Substitutions in an antibody Fv modelled against the protease Prp

The target was the ribosomal processing cysteine protease Prp from Vagococcus.

Target sequence: MIIANFKEANNRYTFSITGHANFDDIGKDIVCAAVSVLTTAIVNEVNRFGVMHENNDESISFSFIAVQTSQSPTDCHLYRLYEMLKENLQEIERQYPENMKVVLE

Starting heavy (HC) and light (LC) variable domains, each numbered sequentially: VH: QVQLVESGPEMRKPGESLKISCKTSGYSSTNYLIAWVRQLPGKGLQWMGIISLLSSDTRYHPSVQGHVTMSTDSSLTTAYLQWSSLKASDTGIYYCARPIQGLQLYLGFDSWGQGTLVTVSS VL: DIQLTQSPDSLAVSLGERATINCKSSQSLLFSLFGKNELAWYQHKSGQPPKLLFFWASTRESGVSDRFSGSGSGTDFTLTIDNLQAEDVALYYCQHGQNFTFNFGQGTKLEIK

All structures and effects on binding came from computational prediction rather than laboratory measurement.

1. The first mutant combined HC T30E with LC N99H and was predicted to reduce binding. In CDR-H1, Glu30 lost the backbone hydrogen bond that Thr30 had made to target Arg48. In CDR-L3, His99 kept the hydrogen bonds to target Asn55 but shifted its packing from Glu54 to Asn55 and Asn56. Either change could have been responsible.

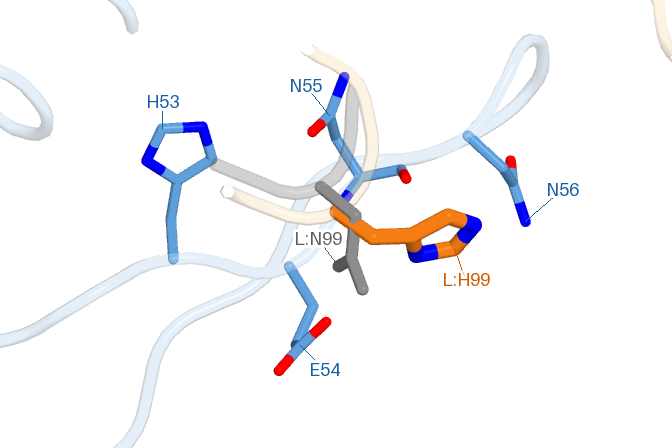
LC N99H beside target His53 to Asn56, with the old side chain gray, the new one orange and target residues blue. In every panel, a dashed line is a polar contact in that particular model; the text goes by what most predictions agree on, which may be fewer bonds.

2. Carrying HC D57N, the Fv was probably a stronger binder than the running best. This CDR-H2 residue still packed against target Gly50 and now also hydrogen-bonded to its backbone. An amide can donate to a backbone carbonyl where a carboxylate cannot, which plausibly explained the gain. The substitution was carried forward.

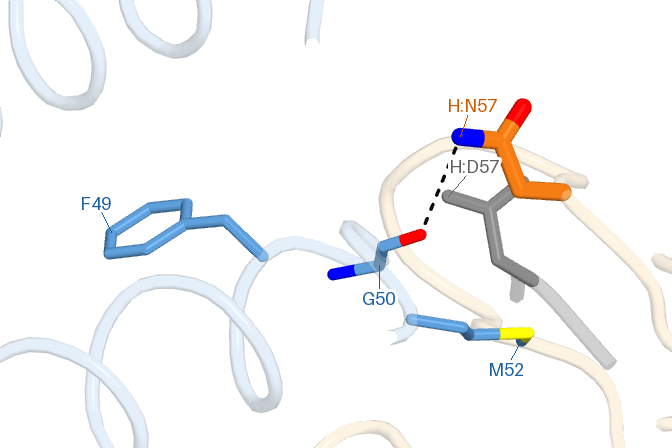
HC D57N with target Phe49, Gly50 and Met52.

3. Once HC I50Q and LC S32M were introduced, modelled binding became far looser. No reliable complex emerged. HC Ile50 had rested against target Met52, and LC Ser32 had hydrogen-bonded to the backbone of target Asp57. Glutamine may have been too polar for the first site, or methionine too large for the second.

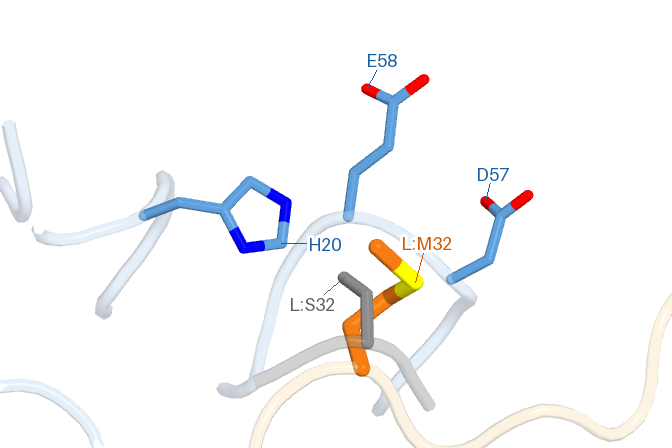
LC S32M with target His20, Asp57 and Glu58.

4. For HC R59P, the prediction was reduced binding. Arg59 in CDR-H2 had hydrogen-bonded to the backbone of target Met52 and His53. Proline still touched Met52 but has no donor group, and HC Ile50 also lost its Met52 contact. These losses apparently outweighed new contacts made by CDR-H3.

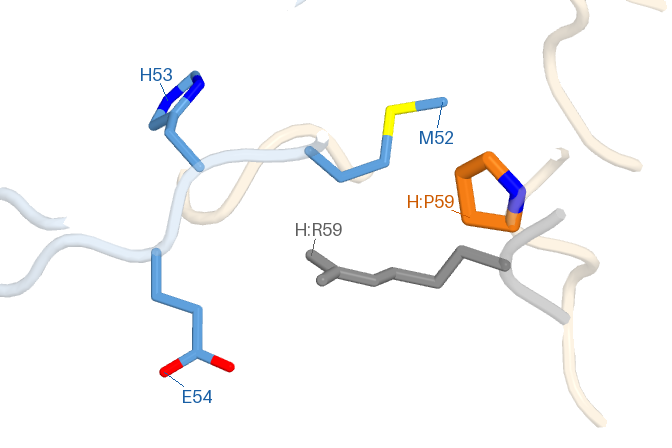
HC R59P with target Met52, His53 and Glu54.

5. With HC Y32V and LC F100Y, the Fv was probably a far weaker binder than the running best. Its placement became uncertain. HC Tyr32 had only grazed target Arg48, whereas LC Phe100 had packed against target Asn47, Met52 and His53. An added hydroxyl may have fitted poorly there, although valine could equally have disturbed CDR-H1.

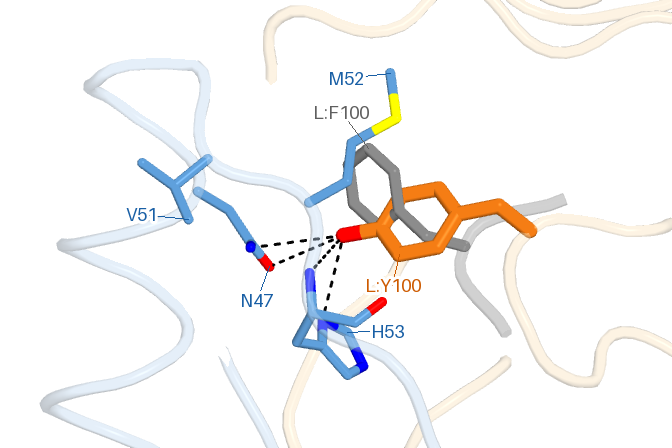
LC F100Y with target Asn47, Val51, Met52 and His53.

6. After HC N57Y, HC L103K and LC N99Y were made together, the Fv was expected to bind far more loosely. No dependable arrangement was found. Bulky rings replaced the asparagines bonded to target Gly50 and Asn55, and a charge entered CDR-H3 near target Asn44. Their effects could not be separated.

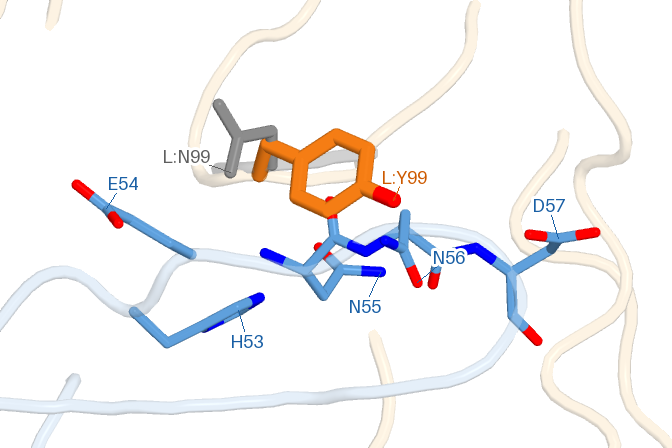
LC N99Y, laid onto the earlier design's pose, with target His53 to Asp57.

7. The combination of LC S28R, F34Y and N99L was predicted to reduce binding greatly. The model could not place it convincingly. Ser28 had touched target Asp57, Phe34 had lain against target Ser36, Thr39 and Ile60, and Asn99 had bonded to target Asn55. Leucine removed the amide at 99, though crowding by the enlarged CDR-L1 residues was also possible.

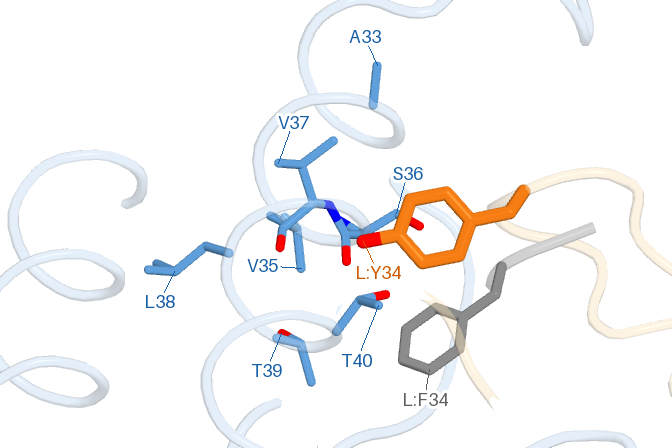
LC F34Y, laid onto the earlier design's pose, with target Ala33 and Val35 to Thr40.

8. Carrying HC L33F, L54N and N57E, the Fv probably bound much like the running best. Phe33 in CDR-H1 packed against target Asn47, Gly50 and Met52, where leucine had made only marginal contact. However, Asn54 largely withdrew from target Phe49, and Glu57 traded the Gly50 hydrogen bond for packing against Met52. Gains and losses may have cancelled.

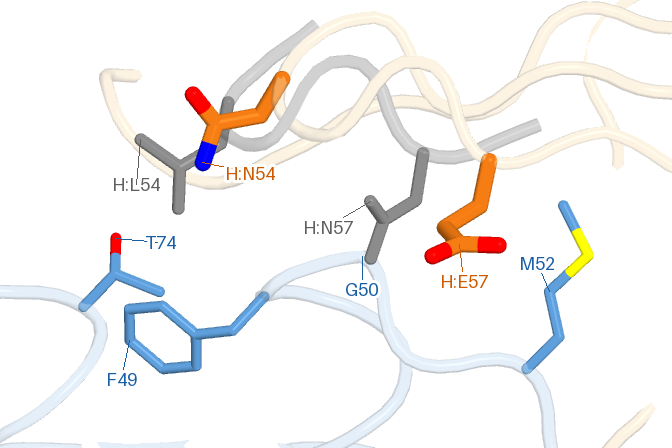
HC N57E and L54N with target Phe49, Gly50, Met52 and Thr74.

9. Once HC L33F was paired with LC F34T, modelled binding tightened. The HC Phe33 ring again covered target Asn47, Gly50 and Met52, and HC Gln101 gained a hydrogen bond to Asn47. LC Thr34 gave up most of the old ring's packing, while neighbouring LC Leu33 settled against target Ser36. Fuller packing by Phe33 was a plausible cause, but neither substitution was tested alone. Both were carried forward.

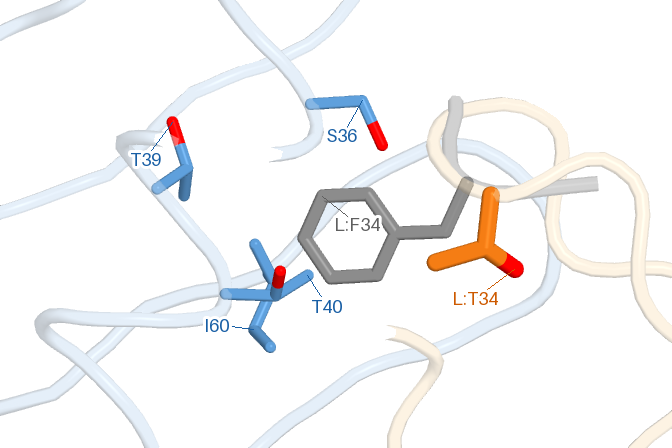
LC F34T with target Ser36, Thr39, Thr40 and Ile60.

10. For LC L33T with LC N99Y, the prediction was greatly reduced binding. The shorter Thr33 lost leucine's packing against target Ser36 and Thr39 and its backbone bond to Ser36. Tyr99 bonded to target Asn55 through its own backbone but left Glu54, and LC Gln98 lost contact with Asn55. Both light-chain loops thus appeared less well seated.

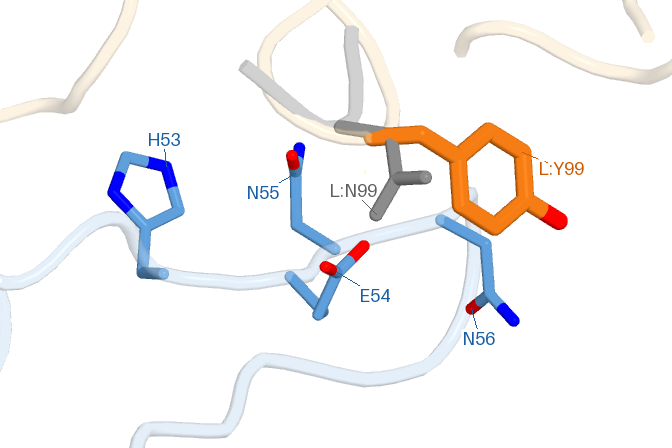
LC N99Y with target His53 to Asn56.

11. With HC L54M and LC F31D, the Fv was probably a weaker binder than the running best. HC Met54 preserved the contact with target Phe49. LC Asp31 hydrogen-bonded to target Asn55 but abandoned the ring's packing against Asp57, Ser59 and Ile60, and LC Ser32 lost its backbone pairing with Asp57. A small anion seemed a poor replacement beside this acidic loop.

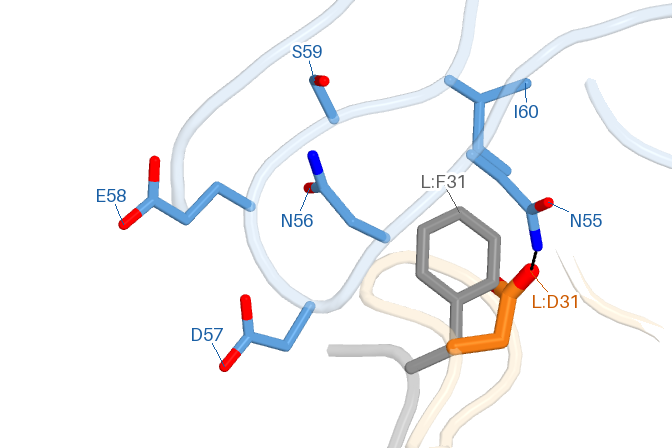
LC F31D with target Asn55 to Ile60.

12. After HC L54D and LC Q98L were introduced, the Fv was expected to bind more loosely. HC Asp54 left target Phe49 and found no lasting partner. LC Leu98 touched target Asn55 but no longer Asn56, perhaps because a nonpolar side chain suited these amides poorly. HC Arg59 also lost its bond to target His53.

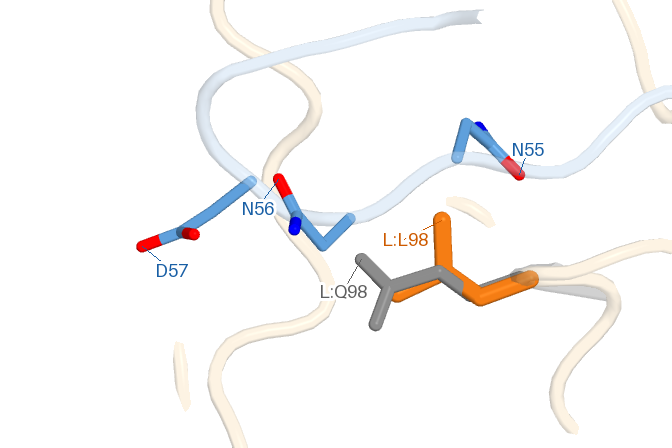
LC Q98L with target Asn55, Asn56 and Asp57.

13. The pairing of HC L54Y with LC S28R was predicted to leave binding about the same. HC Tyr54 retained target Phe49 and hydrogen-bonded to Thr74, while LC Arg28 formed a salt bridge with target Asp57. Meanwhile, HC Gln101 and LC Phe100 lost contact with target Asn47, which may have offset the new bonds.

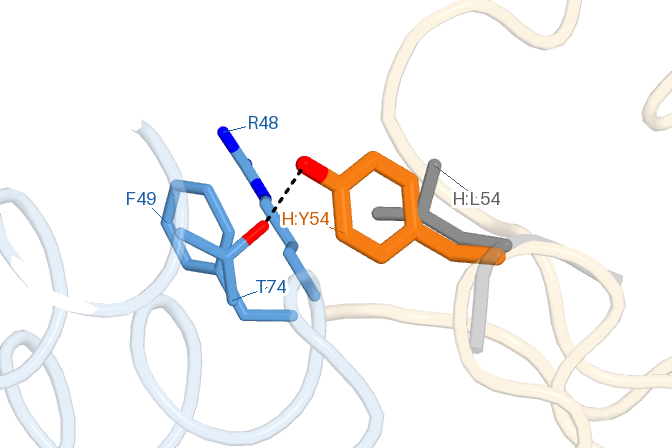
HC L54Y with target Arg48, Phe49 and Thr74.

14. Carrying HC L54N, LC Q98R and LC F100L, the Fv probably differed little in affinity from the running best. LC Arg98 kept glutamine's contacts with target Asn55 and Asn56. LC Leu100 held target Met52 and His53 but not Asn47, and HC Asn54 left target Phe49. Neither the ring at 100 nor the Phe49 contact appeared essential here.

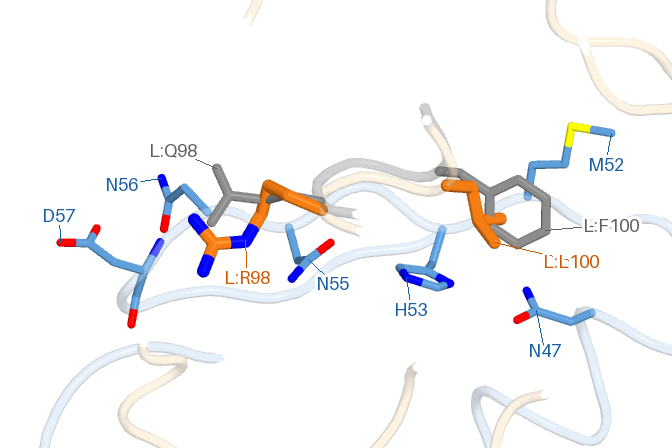
LC F100L and Q98R with target Asn47, Met52, His53 and Asn55 to Asp57.

15. Once HC T58G was made, modelled binding remained much as before. Both threonine and glycine only brushed target Met52, suggesting that this CDR-H2 side chain contributed little. HC Ile50 lost its Met52 contact without evident cost.

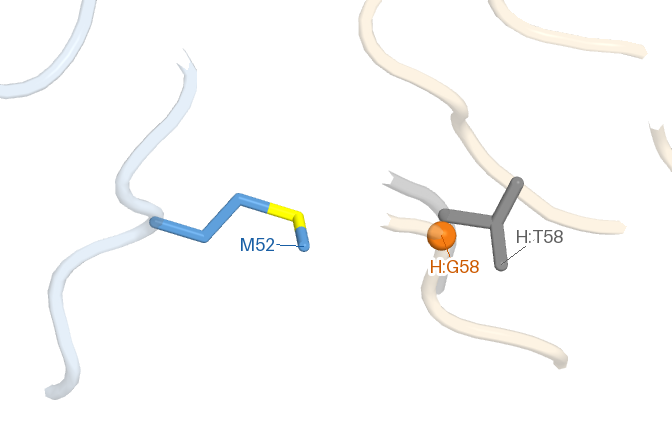
HC T58G with target Met52.

16. For HC L54I, HC Y106W and LC S28N, the prediction was enhanced binding. LC Asn28 kept serine's packing against target Asp57 and added a hydrogen bond, as suits an amide facing a carboxylate. HC Ile54 left target Phe49, and neither aromatic residue at HC 106 touched the target consistently, so the contacts explained the gain only partly. All three were carried forward.

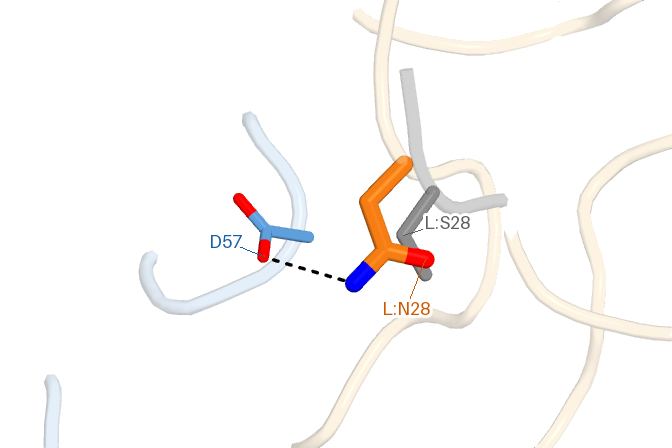
LC S28N with target Asp57.

17. With HC S52R and LC F100L, the Fv was probably a far weaker binder than the running best. No trustworthy complex was obtained. HC Ser52 had sat just beside target Gly50 and Met52, and LC Phe100 against target Met52 and His53. Since F100L had been tolerated in mutant 14, crowding by arginine was the likelier cause, although the backgrounds differed.

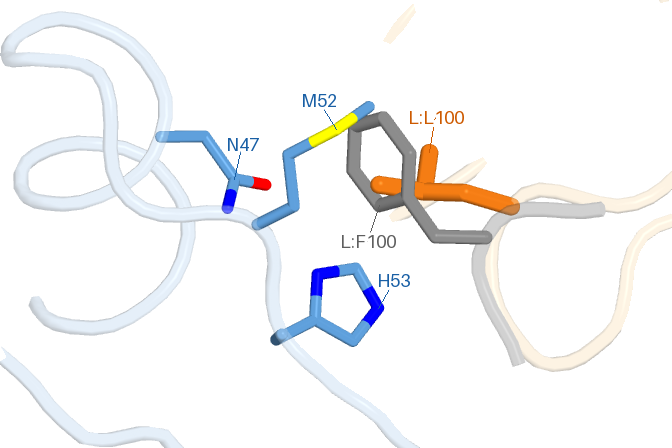
LC F100L with target Asn47, Met52 and His53.

The best design overall was mutant 16, carrying HC L33F, L54I, D57N and Y106W with LC S28N and F34T. Its interface was modelled with confidence, and its predicted binding far exceeded that of the starting Fv.

Final sequences: VH: QVQLVESGPEMRKPGESLKISCKTSGYSSTNYFIAWVRQLPGKGLQWMGIISLISSNTRYHPSVQGHVTMSTDSSLTTAYLQWSSLKASDTGIYYCARPIQGLQLWLGFDSWGQGTLVTVSS VL: DIQLTQSPDSLAVSLGERATINCKSSQNLLFSLTGKNELAWYQHKSGQPPKLLFFWASTRESGVSDRFSGSGSGTDFTLTIDNLQAEDVALYYCQHGQNFTFNFGQGTKLEIK

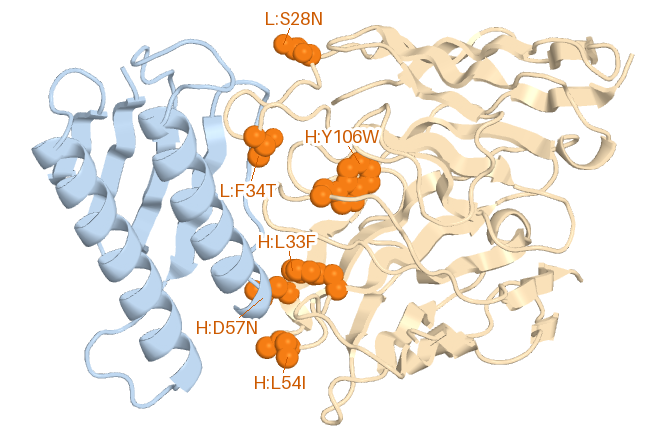
The final complex, with the target pale blue, the binder pale orange and side chains differing from the start as orange spheres.

The predictions favored hydrophobic cover for target Met52, supplied by HC Phe33, HC Ile50 and LC Phe100, alongside donors to the target backbone: HC Asn57 for Gly50 and HC Arg59 for His53. These donors had the clearest support, each having been tested alone. Along the target loop from Glu54 to Asp57, the preferred design placed polar groups at LC Asn28, Ser32, Glu38, Gln98 and Asn99, with the LC Phe31 ring extending to target Ile60. The target's helical surface from Ser36 to Asn47 took leucines at LC 33, HC 103 and HC 105, with hydrogen bonds from HC Gln101 and Gly102.

The predictions argued against aspartate at HC 57 and proline at HC 59. More tentatively, since these came in combinations, they disfavored bulk at HC 52 or LC 32, small polar residues at LC 31 or 33, glutamine at HC 50, tyrosine at LC 100 and any tested replacement of LC Asn99.